# Shaping a minibinder against an ACR family protein

The surface that the binder covers on its target, an ACR family protein from Gammaproteobacteria, consists mostly of loops. These offer exposed backbone, prolines and aromatic rings, bordered by charged side chains. The binder has 73 residues and meets this surface chiefly through its second and third helices and the loop after them.

Target sequence: MLSKRHAALCFSLATLLVGCASAGGGAWVELKGKRFAVEIADDDAERERGLMFRDTLAVDHGMLFVHDTEEPLSYWMKNTKIPLDILYFDHDRKLVSAQKGVPPCSGGDRCPPYASEGSALYVLELNAGQADALGVKAGDELTFGPEIVSKK

Starting binder sequence: GESEEEEFDEEEREQYRLVIRQYLRYLRRRGELGDEEELVRRVSRYLYRNPSMRYRVTRPILREIIREVLREL

Structure prediction before any mutation:
Amino acid sequence: MLSKRHAALCFSLATLLVGCASAGGGAWVELKGKRFAVEIADDDAERERGLMFRDTLAVDHGMLFVHDTEEPLSYWMKNTKIPLDILYFDHDRKLVSAQKGVPPCSGGDRCPPYASEGSALYVLELNAGQADALGVKAGDELTFGPEIVSKK
Amino acid sequence: GESEEEEFDEEEREQYRLVIRQYLRYLRRRGELGDEEELVRRVSRYLYRNPSMRYRVTRPILREIIREVLREL
Repeated sequence: MLSKRHAALCFSLATLLVGCASAGGGAWVELKGKRFAVEIADDDAERERGLMFRDTLAVDHGMLFVHDTEEPLSYWMKNTKIPLDILYFDHDRKLVSAQKGVPPCSGGDRCPPYASEGSALYVLELNAGQADALGVKAGDELTFGPEIVSKK
Repeated sequence: GESEEEEFDEEEREQYRLVIRQYLRYLRRRGELGDEEELVRRVSRYLYRNPSMRYRVTRPILREIIREVLREL
């Protein structure tokens, strides 16, 4: 008998509905003791769009970008209207490097890249200033809430 | 060039060089630094996966930058 995994897929929908209650229902990460509710970008289209066109990002919110291969990464602020901190994490969810206070950019495809300083598998975008307020350092661990599946 | 907008300007070239240097160092640490044609293919795929770098580099320019970076490694 094959489980086919479709029962698990069907019931994942119900847990997503509860995520709006914020009491452990939504995706979150924790860094240096502070929790951030996150949207997940884990395919090419979601990662490319990112936080484009947003007028605001709540102070305790962010976006977690999940990649398939741990390697040097490069992000930009094309069509991003708010300043961000871009934090790069390796496969063990340890901070590799951060690009802090990255300004908005309306220059289209000429917007500059902001690279990781090492190989990364996850990227966390937060409002600018959060990395300094937390005092982040290379090696700091990003904790995933139970709704975020770690890469192997 | 007849127009500055049509040239791959030095600032943009330097941005690509920095990213490519980091990627070639990554490949070297892994023992994966192949010949020039393999590097051109791998770097092209890498830049294509990164939207911030995907749109501005032609293959001849990429090859020039790779050669420049390899001399520095």

All structures, and the direction of every change in binding, are computational predictions that no measurement has confirmed. In each round, a script applies mutations to the working design, the best one so far, and the variant is compared with it.

## The acidic edge and the central loop

Round 1 combines Tyr26Ile and Tyr46Arg. Both binder tyrosines lie against target Glu71 and Pro72, and they hydrogen-bond to the backbone of Glu70 and Pro72, respectively. The variant ranks lower. It cannot be placed reliably on the target, so the loss of aromatic packing is only a plausible cause.

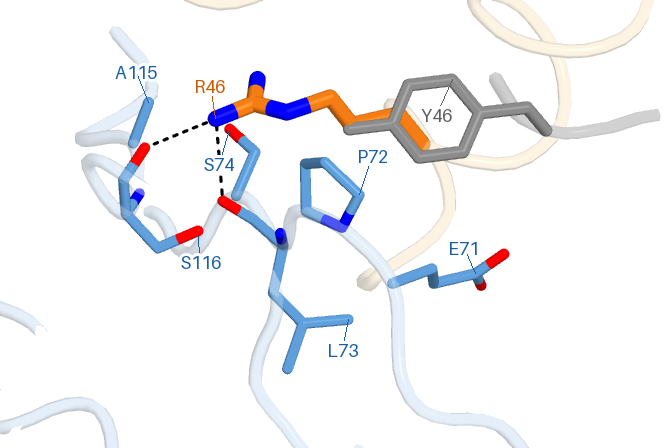
Tyr46Arg near target Glu71, Pro72 and Ser74, with the old side chain in gray, the new one in orange and target residues in blue. Only one of the repeated predictions is pictured each time, with dashes for its possible hydrogen bonds; the discussion ignores those that don't recur across predictions.

In round 2, Arg49Pro and Arg54Val replace arginines that form salt bridges with target Glu71 and Glu48, respectively. Predicted affinity decreases. No dependable model of the complex emerges, but neither replacement can pair with an acid, and proline may also distort helix 3.

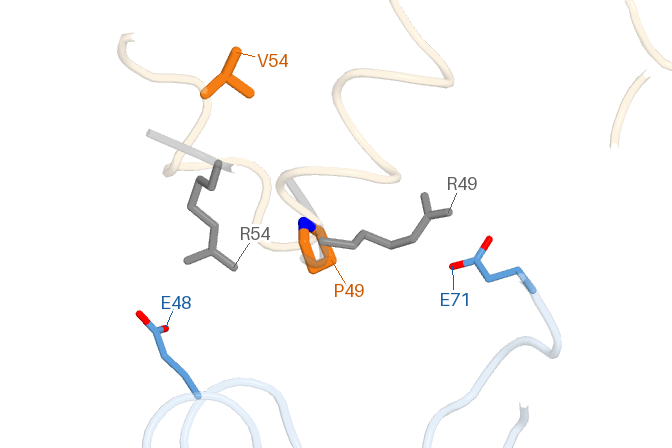
Arg54Val and Arg49Pro laid onto the earlier design's pose, with target Glu48 and Glu71.

Round 3 introduces Glu11Ile in helix 2 and Asn50Gln in the loop after helix 3. Glu11 has no stable partner, while Asn50 hydrogen-bonds to the backbone of target Ser74. The result is a large predicted gain, and both mutations enter the working design. Gln50 keeps that bond and also rests against Ser74, while Ile11 grazes target Arg110. Binder Val19 now meets Ser74 and binder Gln15 bonds to the Arg110 backbone, although some polar contacts elsewhere disappear. The longer amide may seat the binder better on the central loop, but its effect cannot be separated from that of Ile11.

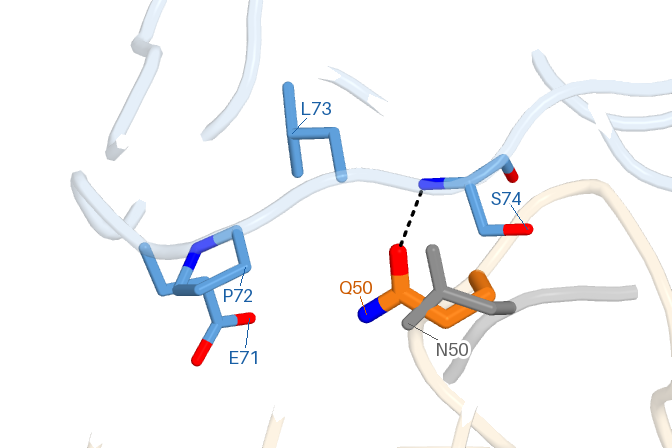
Asn50Gln beside target Glu71, Pro72, Leu73 and Ser74.

Round 4 pairs Glu5Trp, at a helix 1 position with no lasting target contact, with Ile11Gln, where the isoleucine brushes target Arg110. A predicted loss follows. Neither new residue engages the target, and binder Gln15 loses its bond to the Arg110 backbone. A nonpolar residue at position 11 may help settle this end of the interface, though the tryptophan could carry its own cost.

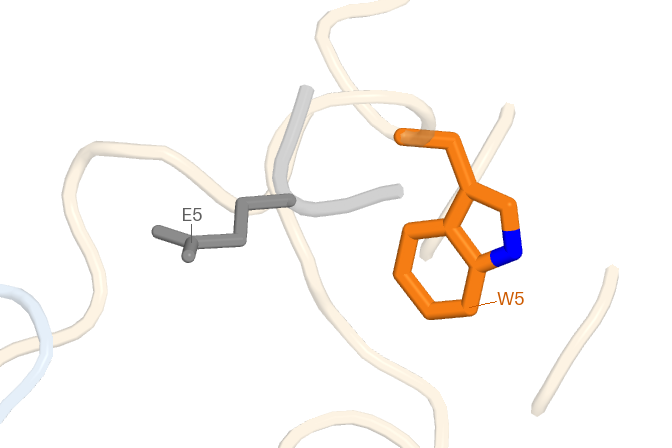
Glu5Trp, with the old binder laid onto the new pose and no target residue near enough to draw.

Tyr46Glu and Arg49His, in round 5, both alter helix 3. Tyr46 contacts target Glu71 and Pro72, and Arg49 pairs with Glu71. Predicted affinity decreases sharply. The bound arrangement is uncertain, but adding an acid and removing a positive charge beside Glu71 would be expected to cause repulsion.

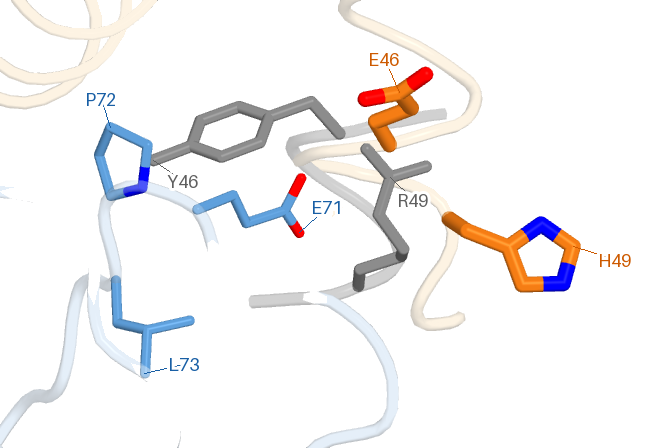
Tyr46Glu and Arg49His laid onto the earlier design's pose, near target Glu71, Pro72 and Leu73.

Round 6 tests Gln15Val and Gln50Tyr. Gln15 bonds to the backbone of target Arg110 and lies against Pro112 and Pro113, while Gln50 holds target Ser74. This variant ranks far lower. Its position on the target is unresolved; one possibility is that a short valine and a bulky ring cannot reproduce the backbone bonds of two flexible amides.

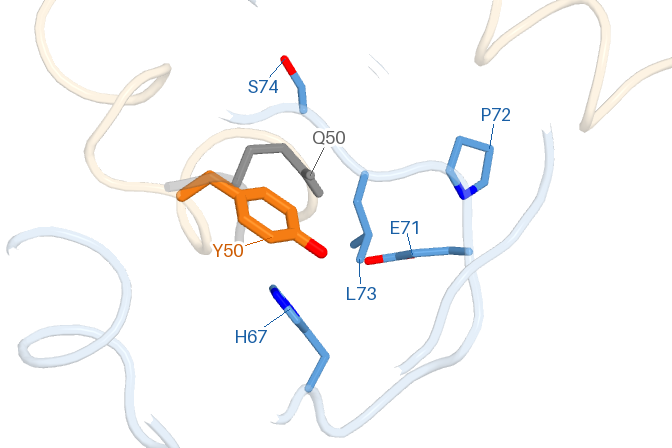
Gln50Tyr laid onto the earlier design's pose, among target His67, Glu71, Leu73 and Ser74.

In round 7, Gln22Phe changes a helix 2 residue touching target Pro72, and Pro51Trp changes a loop residue nestled against target Arg47, His67 and Tyr75. The predicted loss is large. Phe22 reaches target Ala115 and Trp51 lies on target Trp76, while binder Ser52 loses hydrogen bonds to target Ser74. Tryptophan probably does not fit the proline's niche and displaces the loop, although Phe22 may contribute.

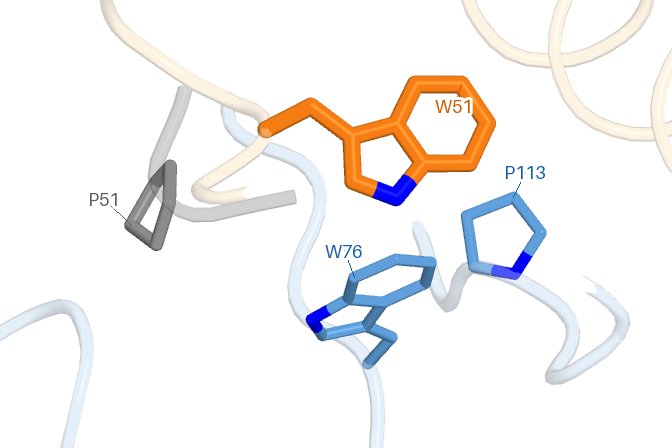
Pro51Trp near target Trp76 and Pro113, with the old binder laid onto the new pose.

## The Asp109–Arg110 rim and the opposite flank

Round 8 brings Gln15Arg and Tyr55Pro. Gln15 contacts target Arg110, Pro112 and Pro113, whereas the loop residue Tyr55 has no persistent contact in the working design. Predicted affinity increases, and both mutations are kept. Arg15 stretches across target Trp76 and Pro113 and bonds to the Asp109 backbone, and binder Ile11 settles onto target Arg110. Arginine suits a site with both an aromatic face and a backbone carbonyl, which may explain the gain. Pro55 finds no stable partner but could influence the loop's shape.

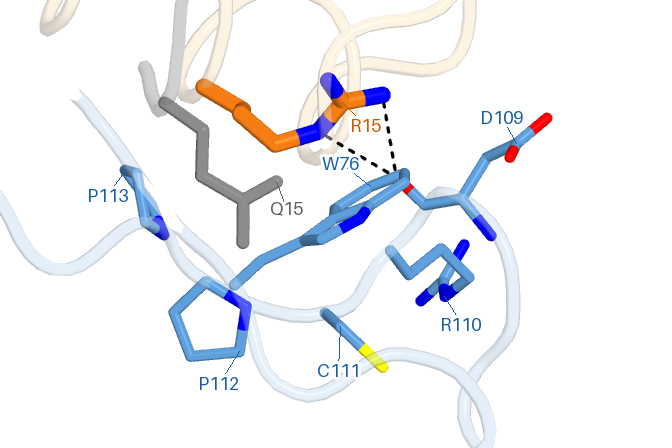
Gln15Arg with target Trp76 and the stretch from Asp109 to Pro113.

Ile11Tyr and Tyr26Ser make up round 9, replacing residues that rest on target Arg110 and Pro72, respectively. The pair ranks lower. Tyr11 still lies against Arg110 and adds a bond to its backbone, and Ser26 still touches Pro72, but binder Arg15 leaves target Trp76. That shift, or the smaller surface of serine, may outweigh the added bond.

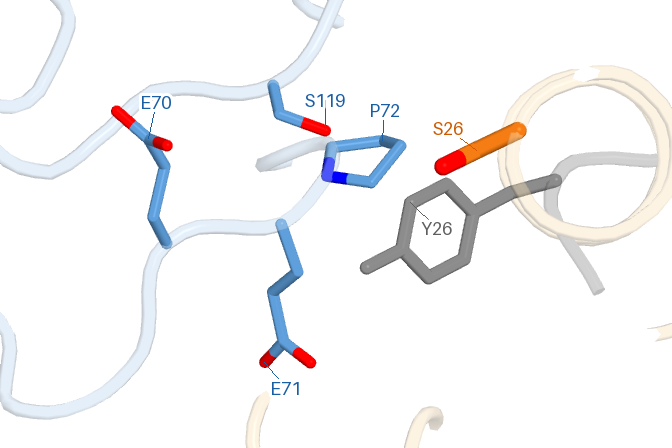
Tyr26Ser near target Glu70, Glu71, Pro72 and Ser119.

Round 10 applies Ile11Glu and Tyr48Glu. Ile11 lies against target Arg110, and binder Tyr48, in helix 3, just reaches target Asp44. The outcome is a large predicted loss. Neither glutamate holds a target contact, even with Arg110 available near position 11. This suggests that nonpolar packing serves better there than an opposite charge, though repulsion between the new binder Glu48 and target Asp44 is also possible.

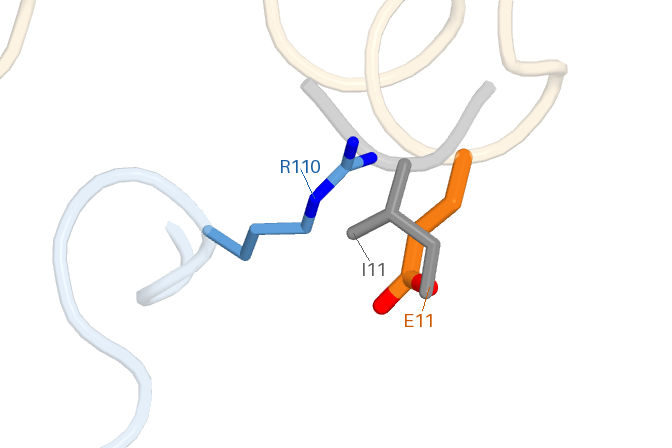
Ile11Glu beside target Arg110.

In round 11, the mutations are Glu12Gln and Glu38Asp. Glu12, in helix 2, sits against the similarly charged target Asp109, while Glu38, in helix 3, has no regular partner on the target. The ranking is essentially unchanged, so the working design stands. Gln12 removes the charge conflict and bonds to the Asp109 backbone; the contacts do not explain why this brings no benefit.

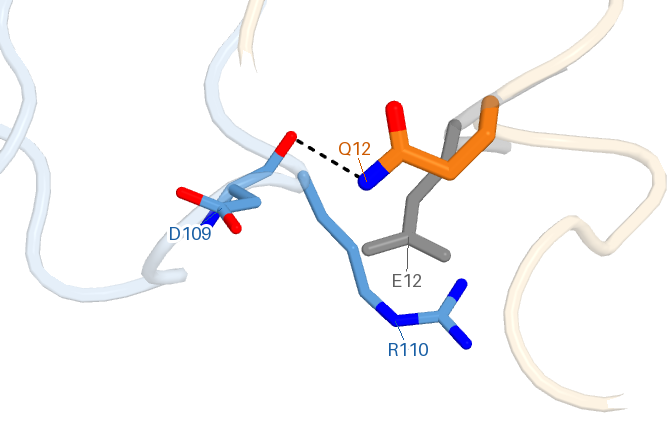
Glu12Gln with target Asp109 and Arg110.

Round 12 joins Asp9Glu to Tyr46Glu. Asp9, in the loop before helix 2, forms a salt bridge with target Arg110, and Tyr46 touches target Glu71 and bonds to the Pro72 backbone. Predicted affinity decreases steeply, and no trustworthy complex is obtained. Because Asp9Glu preserves charge and round 5 also contains Tyr46Glu, the acid facing Glu71 is the likelier cause, although it is not tested alone.

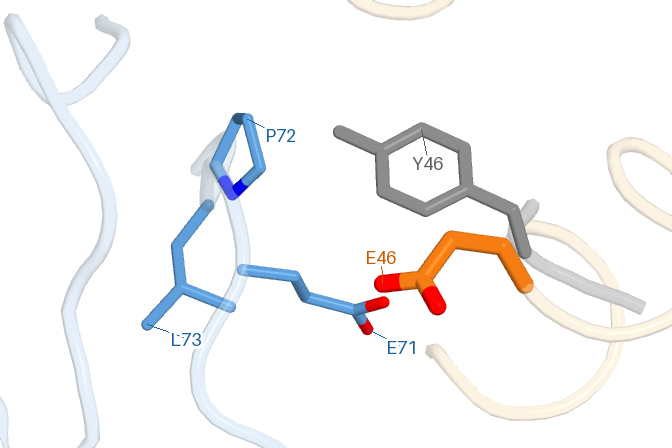
Tyr46Glu laid onto the earlier design's pose, beside target Glu71, Pro72 and Leu73.

## The surface around Pro72, Ser74 and Pro113

Round 13 places Leu18Phe and Gln22Leu on successive turns of helix 2. Leu18 only skims target Pro113, while Gln22 touches target Pro72 and bonds to the Ser116 backbone. The variant ranks higher and becomes the working design. Phe18 covers target Pro113 and Ala115, Leu22 keeps the Pro72 contact, and binder Tyr26 again meets target Glu71. Fuller coverage of this nonpolar patch appears to more than repay the lost hydrogen bond.

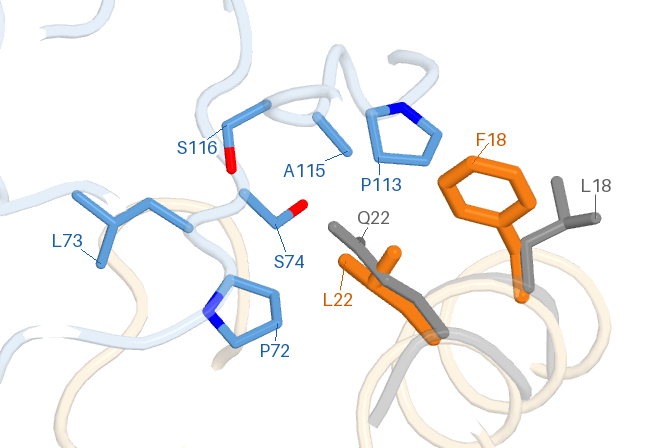
Gln22Leu and Leu18Phe facing target Pro72, Pro113, Ala115 and Ser116.

Round 14 couples Glu12Gln with Tyr48Arg. Glu12 still adjoins target Asp109, and binder Tyr48 now has no consistent target contact. Predicted affinity stays about level, and neither mutation is retained. Gln12 again bonds to the Asp109 backbone, while Arg48 remains unengaged. Together with round 11, this suggests that the neighboring acids cost little.

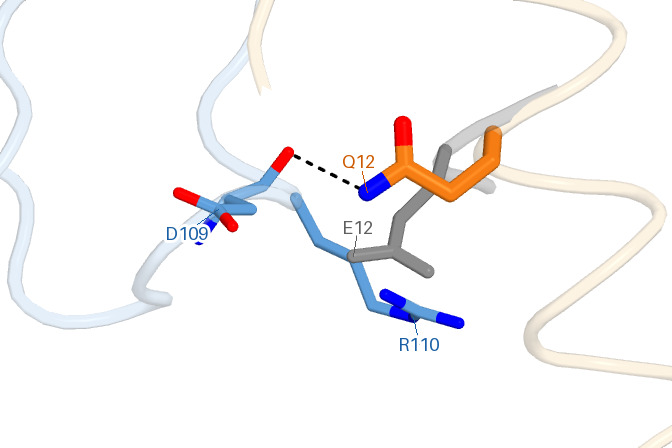
Glu12Gln alongside target Asp109 and Arg110.

Tyr26Asn and Pro51Ala follow in round 15. Tyr26 covers target Glu71 and Pro72; Pro51 fits against target Arg47, His67 and Tyr75, and its backbone bonds to Trp76. The design ranks far lower. Asn26 touches Pro72 and bonds to target Ser119, and Ala51 contacts target Glu48 instead of the proline's partners. As in round 7, binder Ser52 loses bonds to target Ser74. Proline may therefore hold the loop in register, since both a larger and a smaller replacement accompany this disruption, though each comes with a second mutation.

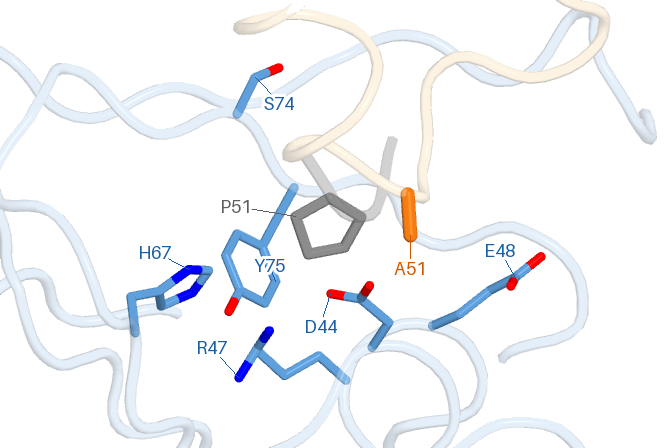
Pro51Ala among target Arg47, Glu48, His67, Ser74 and Tyr75.

Round 16 examines Val19Gln and Ser52Asn. Val19, in helix 2, lies against target Ser74 and Pro113. Ser52 runs along target Ser74, Tyr75 and Trp76, bonding to both the backbone and side chain of Ser74. The mutations give a predicted loss. Both new amides bond to the Ser74 side chain, but binder positions 50 and 52 lose their bonds to its backbone. The larger residues probably keep the two loops from meeting closely.

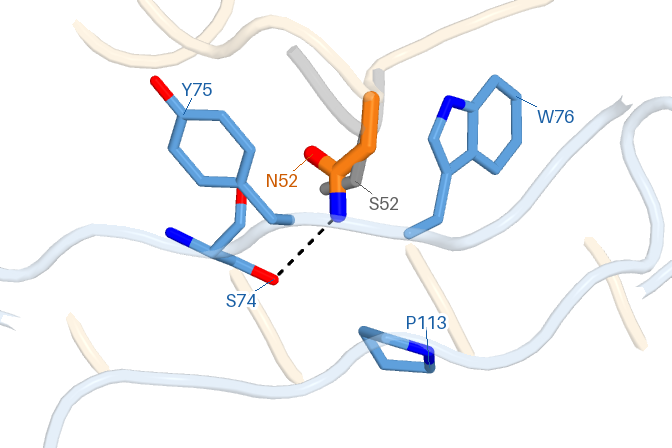
Ser52Asn with target Ser74, Tyr75, Trp76 and Pro113.

## The interface as a whole

The best design is the one from round 13, which carries Glu11Ile, Gln15Arg, Leu18Phe, Gln22Leu, Asn50Gln and Tyr55Pro. It ranks far higher than the starting binder, and its interface is predicted with confidence.

Final binder sequence: GESEEEEFDEIERERYRFVIRLYLRYLRRRGELGDEEELVRRVSRYLYRQPSMRPRVTRPILREIIREVLREL

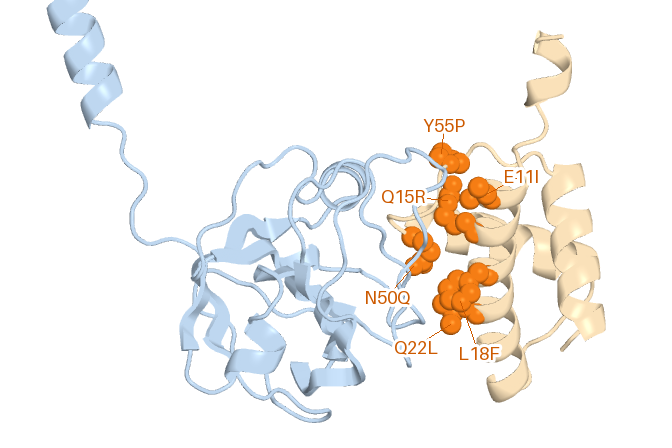
The whole final complex, with the target in pale blue, the binder in pale orange and side chains that differ from the start as orange spheres.

Because the mutations come in pairs, preferences at single positions remain inferences. At the center, the predictions favor a binder loop that closely follows target Ser74 to Trp76: a flexible amide at position 50, proline at 51 and a small serine at 52. Along helix 2, they favor nonpolar Phe18, Val19 and Leu22 over the patch formed by target Pro72, Pro113 and Ala115. Binder Arg15 spans target Trp76 and the Asp109 backbone, while binder Ile11 and Asp9 meet target Arg110 through packing and charge, respectively. Beside target Glu71 and Pro72, the favored binder keeps tyrosines at 26 and 46 and a positive charge at 49.

The predictions argue against acids at binder positions 11 and 46, smaller residues at 26, bulkier ones at 50 and 52, and replacement of Pro51. Position 12 accepts either an acid or an amide. A new hydrogen bond does not by itself signal a predicted gain; the favored designs extend their packing while preserving the bonds to the backbone of target Ser74.